Scientist: The target is the plasmid mobilization relaxosome protein MobC from Gardnerella: MSWNENRQRRIRKEIAFSPEEWSKAQTLYAHAVTCDAIYRSYTCFARVLLTRGVVKVTRVEPLTNPEPIARELMKIGVNINQIAHWANENKTITSEQVLQVCDLMSQVQATLEMFYRDALLTRAQTVK

The starting minibinder is: MKEFKPDFDDYKKKALGAKDVEAVKKVVKEFLYDQLDRFNEFFPDSPAAKKLAKELIKFSDALD

Modelled complex:
């Protein structure tokens, strides 16, 4: 894996701030990084603000109730364990059983993606 | 920054190549921990996300 996205950035500009201007900038950055990890450095935050004119800030606290999602994850886990138990008793695992396990793993990812998409939607709705 | 979703095709290929139930369980645990690591990176301070992460940990432990 590569962290190469920043190798294309060659242009540097310095900005002078008054103490008051700097205090305001730091306050906005601190808020932004607290609410959305995409702004994990001041340079990232500043670049987004300068190139887009607005920073979308979303609270990390999700609005999504996690309990239905937690129940679905538990159900998926029970189903995989049942397949594993059957395979252990028969001392083999069939191609059909492996495909069932793969489908259940896919369901775990889809279930977590529901939570992620809700959180992403909440981030998009919080705009300066 | 890592993508939210692991490369599921890689885990599917590993599971289809597994020779016994213990190898399948190992692949499932590897997938769950990979997803958990990514989930925690995206939601480090979310109480709701922490509840979901606990379910993944319980699931992984149940496979032992």
């Amino acid at each position: 894996m590569s962290w190469n996205e920043n190798r294309q950035r060659r242009i540097r500009k310095e900005i002078a701030f008054s103490p008051e201007e700097w205090s305001k900038a730091q306050t906005l950055y601190a808020h932004a990084v607290t609410c959305d990890a995409i702004y994990r450095s001041y340079t990232c935050f500043a670049r987004v603000l300068l190139t887009r004119g607005v920073v979308k800030v979303t609270r990390v606290e999700p609005l999504t109730n996690p309990e239905p999602i937690a129940r679905e994850l538990m159900k998926i886990g029970v189903n995989i364990n049942q397949i594993a138990h059957w395979a252990n008793e028969n001392k083999t695992i069939t191609s059909e059983q492996v495909l069932q396990v793969c489908d259940l793993m896919s369901q775990v990812q889809a279930t977590l993606e529901m939570f992620y998409r809700d959180a992403l939607l909440t981030r998009a709705q919080t705009v300066k | 920054m890592k993508e939210f979703k692991p490369d599921f095709d890689d885990y599917k290929k590993k599971a289809l190549g597994a020779k016994d139930v213990e190898a399948v369980k190992k692949v499932v645990k590897e997938f769950l921990y990979d997803q958990l690591d990514r989930f925690n990176e995206f939601f480090p301070d979310s109480p709701a996300a922490k509840k979901l992460a606990k379910e993944l940990i319980k699931f992984s432990d149940a496979l032992d």

All structures and binding outcomes here are computed, not measured.

What happens with F to D at position 4 and E to K at 22 in the binder?

Colleague: Predicted affinity decreases sharply. Binder F4, in the opening loop, lay against target L112 and Y116, while E22 in helix 2 only grazed target N88. Aspartate probably suits that hydrophobic patch poorly, but the variant has no reliable pose to check.

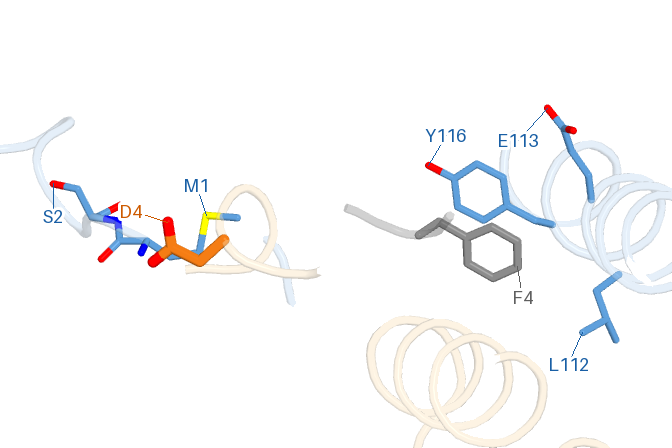
F to D at 4, overlaid on the earlier pose near target L112 and Y116, with the old side chain gray, the new orange and target residues blue. Only one of the repeated predictions is pictured each time, with dashes for its possible hydrogen bonds; the text counts only contacts that most of the models share.

Scientist: And L to F at position 56, in helix 3?

Colleague: That brings a large predicted loss. The leucine nestled against target L73 and L112. A rigid ring may be too bulky there, though the new pose is uncertain.

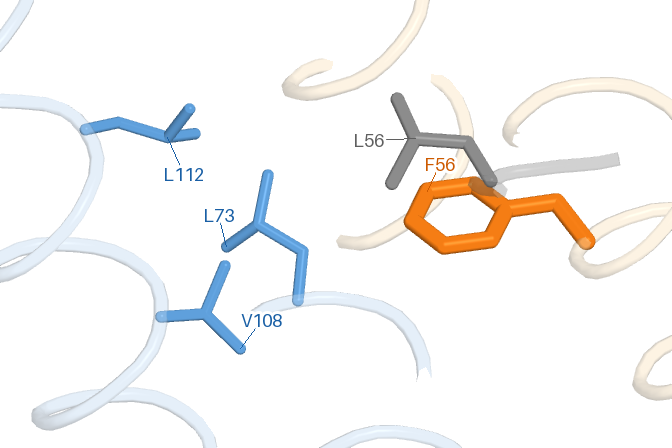
L to F at 56, with target L73, V108 and L112.

Scientist: What about three loop changes: F to L at 4, D to T at 20 and S to Y at 46?

Colleague: The modelled interaction gets weaker. Binder L4 keeps target Y116 but loses L112, T20 still only brushes target I93, and Y46 settles against target P62. Reduced hydrophobic coverage at 4 could explain it, but the changes can't be separated.

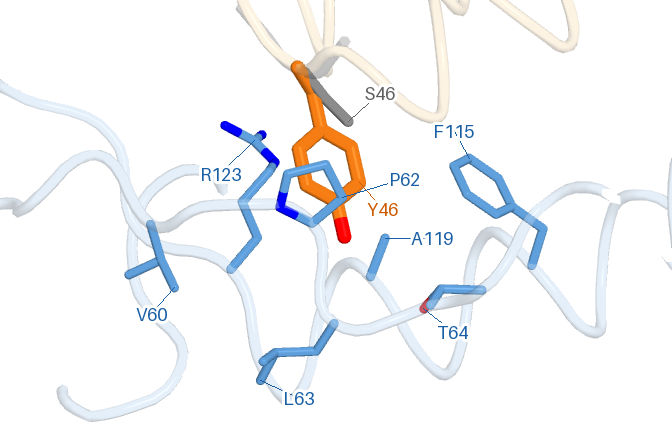
S to Y at 46, with target P62, F115 and R123.

Scientist: Suppose we take F to W at 4, K to W at 12 and F to M at 42?

Colleague: They are predicted to impair binding severely, leaving no dependable pose. Binder K12 in helix 1 rested on target C102, and F4 and helix 2's F42 both met target Y116. The tryptophans may crowd these surfaces.

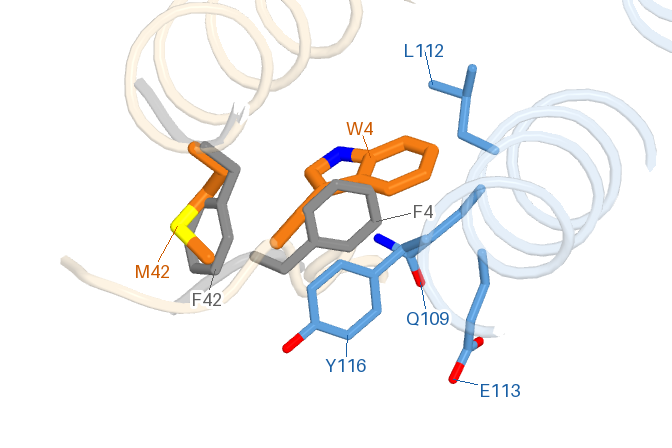
F to W at 4 and F to M at 42, overlaid on the earlier pose near target L112 and Y116.

Scientist: How about F to Y at 4 with E to M at 22?

Colleague: Again predicted affinity falls steeply, and placement is unreliable. Tyrosine adds only a hydroxyl to the ring that met target L112 and Y116. That might be awkward to bury, but both heavy losses involving position 22 leave it a suspect too.

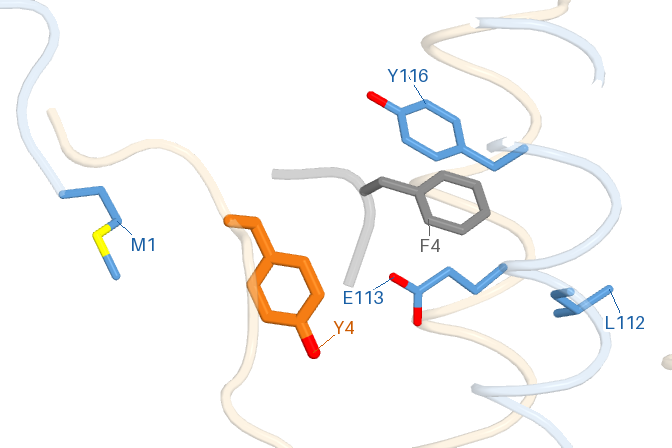
F to Y at 4, overlaid on the earlier pose near target L112 and Y116.

Scientist: What does F to L at 8, in helix 1, do?

Colleague: It gives a predicted gain and becomes the working design. Leucine keeps target M105 and S106, trading C102 for Q109. Binder Y11 now reaches target M105, and K12 hydrogen-bonds to target S106, suggesting the smaller side chain lets the helix seat better.

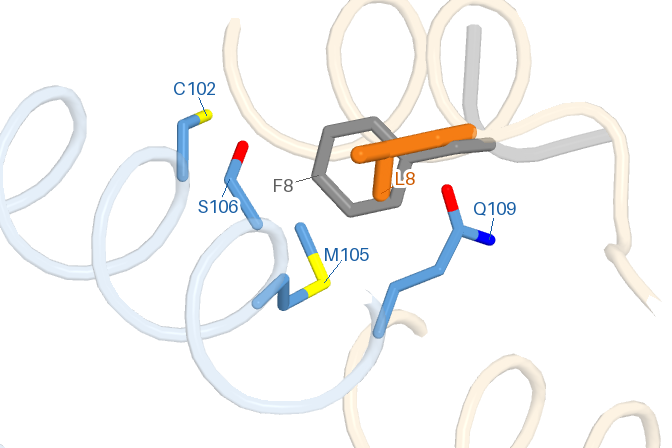
F to L at 8, with target C102, M105, S106 and Q109.

Scientist: And F to Y at 43, in the loop after helix 2?

Colleague: Predicted binding is essentially unchanged, so we keep phenylalanine. Either ring sits against target F115, Y116 and A119, and the hydroxyl appears merely tolerated.

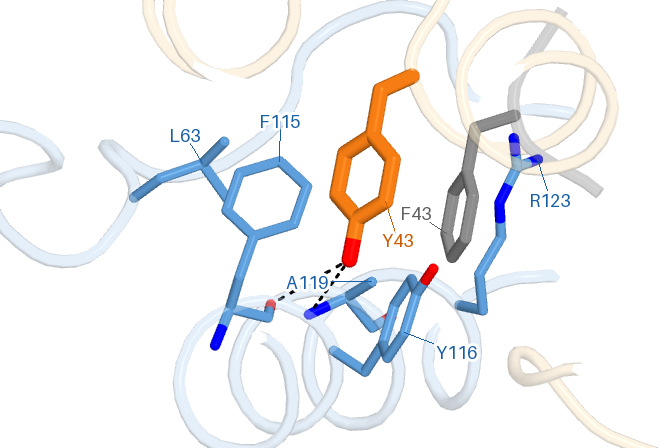
F to Y at 43, with target F115, Y116 and A119.

Scientist: What about F to L at 39, in helix 2, with D to G at loop position 45?

Colleague: The modelled interaction gets stronger, and both changes carry forward. Binder L39 retains target F115 and adds Y116, through both packing and a backbone hydrogen bond. G45 only skims target R59. Leucine may fit these rings better, or glycine may relax the loop.

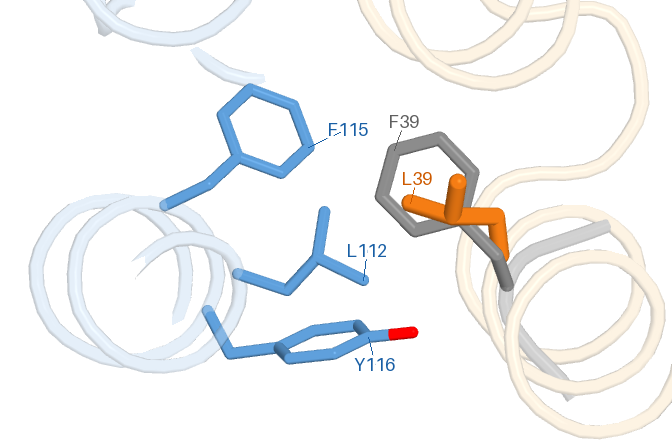
F to L at 39, with the old binder overlaid on the new pose near target F115 and Y116.

Scientist: In helix 3, how do A to S at 48 and L to A at 63 fare?

Colleague: Predicted affinity holds level, and neither is kept. Binder S48 preserves contact with target P66 and F115 and adds a hydrogen bond to E61, which may only repay the cost of shedding water. Position 63 is marginal either way.

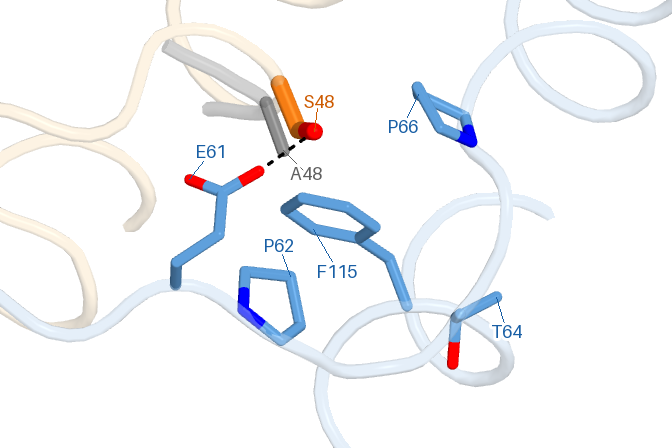
A to S at 48, with target E61, P66 and F115.

Scientist: And F to T at 4, A to Y at 48 and L to S at 63?

Colleague: Together they are predicted to impair binding. Binder Y48 gains target P62 but loses F115, and binder S46 loses its hydrogen bond to target E61. Positions 4 and 63 make little contact in the working design, so I suspect the bulk at 48.

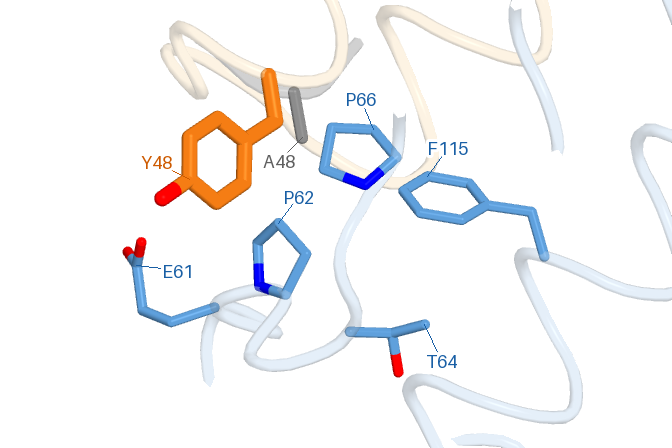
A to Y at 48, with target P62, P66 and F115.

Scientist: What of S to D at 46 with A to I at 48?

Colleague: Predicted affinity decreases. Binder D46 swaps the hydrogen bond with target E61 for a salt bridge with R123. Binder I48 still meets target P66 and F115, but binder L52 slips off P66. Crowding at 48 is plausible, as is repulsion between the aspartate and E61.

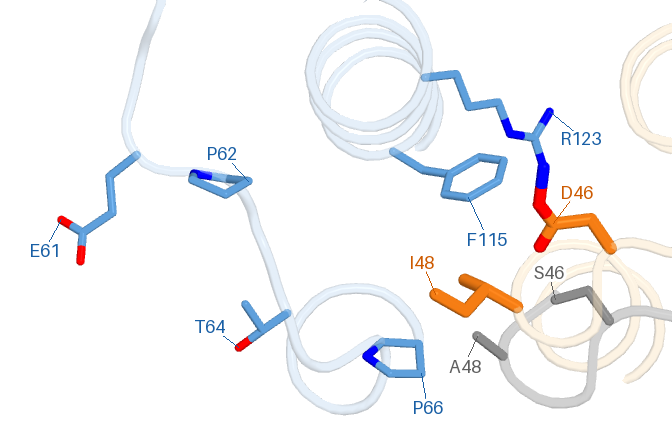
S to D at 46 and A to I at 48, with target E61, P66, F115 and R123.

Scientist: In helix 2, what about F to R at 31 and E to A at 41?

Colleague: The predicted loss is large. Binder R31 keeps target M105 and hydrogen-bonds to Q109, but gives up V108, while binder L8 loses target M105 and Q109. Position 41 hardly engages the target, so a charge intruding on hydrophobic packing seems the likelier cause.

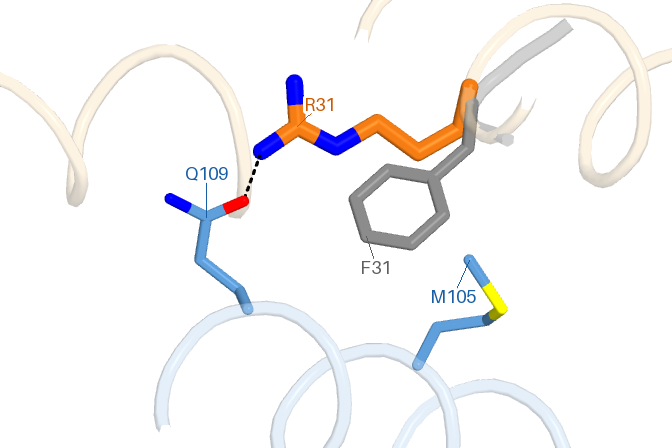
F to R at 31, with the old binder overlaid on the new pose near target M105 and Q109.

Scientist: Along helix 3, what follows from E to M at 55, F to M at 59 and A to L at 62?

Colleague: They are predicted to improve binding, and all enter the working design. Binder M55 keeps target L73 and exchanges A70 for M74. M59 holds target I76 and G77 but releases I80, and L62 adds target G77 to N81. Nonpolar chains at 55 and 62 probably suit this oily surface, though no change is isolated.

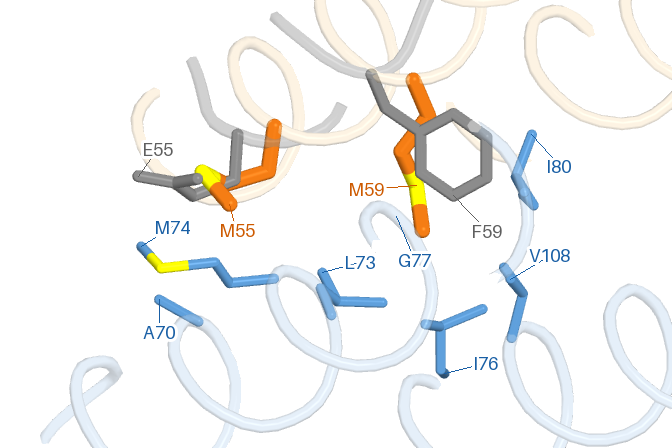
E to M at 55 and F to M at 59, with target L73, M74, I76 and G77.

Scientist: And D to S at loop position 20?

Colleague: The prediction hardly moves, so aspartate stays. It only grazed target I93, and serine makes no lasting contact.

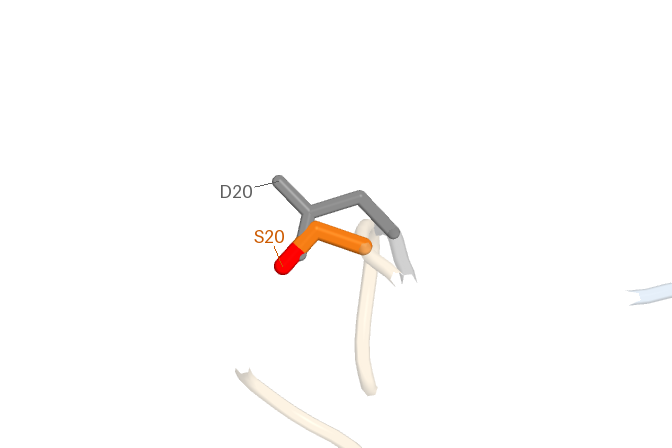
D to S at 20, with no target residue close enough to draw.

Scientist: What about P to A at loop position 44 and L to F at 62?

Colleague: Modelled binding is about the same, and we adopt neither. Binder F62 covers target G77 and N81 just as leucine does, so the ring seems to add little. Alanine at 44 gives up only faint contacts with target T58 and R59.

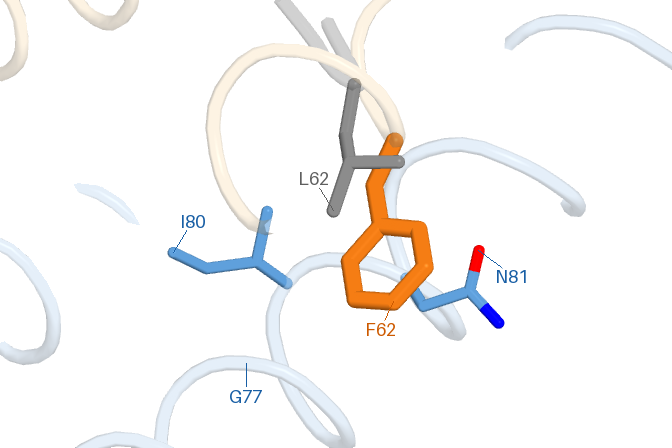
L to F at 62, with target G77, I80 and N81.

Scientist: How do V to T at 28, in helix 2, and M to V at 59 do?

Colleague: Predicted affinity increases, making this the working design. Binder T28 rests against target M105, which valine was only brushing, and binder L32 joins it. V59 keeps target G77 but loses I76. A short side chain opposite glycine may let the helices settle together, though either change could be responsible.

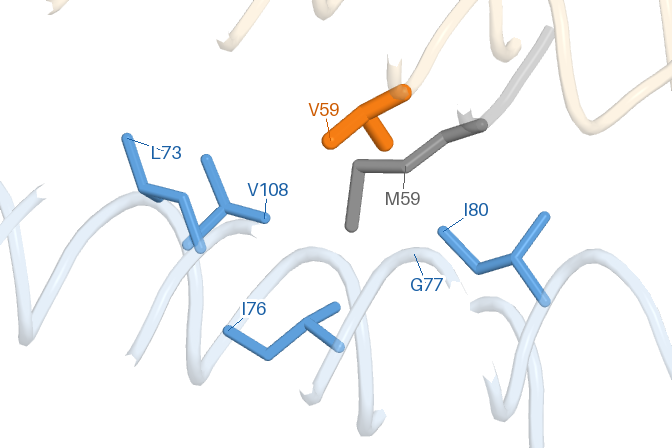
M to V at 59, with target I76, G77 and I80.

Scientist: And K to R at loop position 5 with F to L at 42?

Colleague: There is no clear predicted difference, so neither is kept. Binder R5 preserves the salt bridge to target E113 but loses Q109. L42 still meets target Y116 and adds a backbone hydrogen bond to R123, while binder L39 loses its own to Y116. These may cancel out.

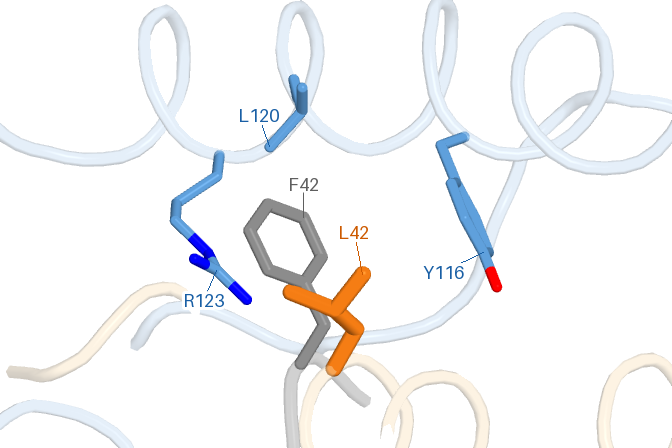
F to L at 42, with target Y116, L120 and R123.

Scientist: Which design is best overall?

Colleague: The working design, predicted to bind far more strongly than the start, with a confidently modelled interface. It carries L8, T28, L39, G45, M55, V59 and L62: MKEFKPDLDDYKKKALGAKDVEAVKKVTKEFLYDQLDRLNEFFPGSPAAKKLAKMLIKVSDLLD

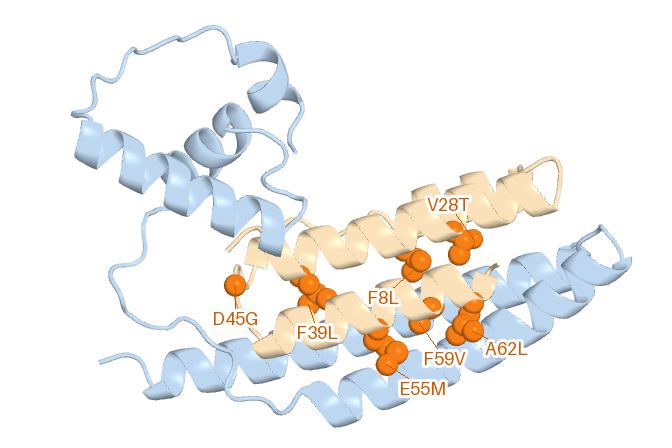
The final complex, with the target pale blue, the binder pale orange and side chains that differ from the start as orange spheres.

Scientist: So what does this target want from a binder?

Colleague: The predictions favor hydrophobic coverage with side chains of the right size. Binder L8, Y11, T28, F31 and L32 surround target M105. Leucine at 39 and a ring at 43 cover target F115 and Y116. Helix 3 follows the target from P66 to N81, favoring a small residue at 48, leucines at 52 and 56, methionine at 55, valine at 59, and leucine or phenylalanine at 62. Polar contacts complete the interface, including a positive residue at 5 for target E113 and K12 for target S106.

The predictions argue against phenylalanine at 56 and, less directly, bulk at 48 or arginine at 31. Replacing F4 also looks risky, although it was always changed alongside other positions.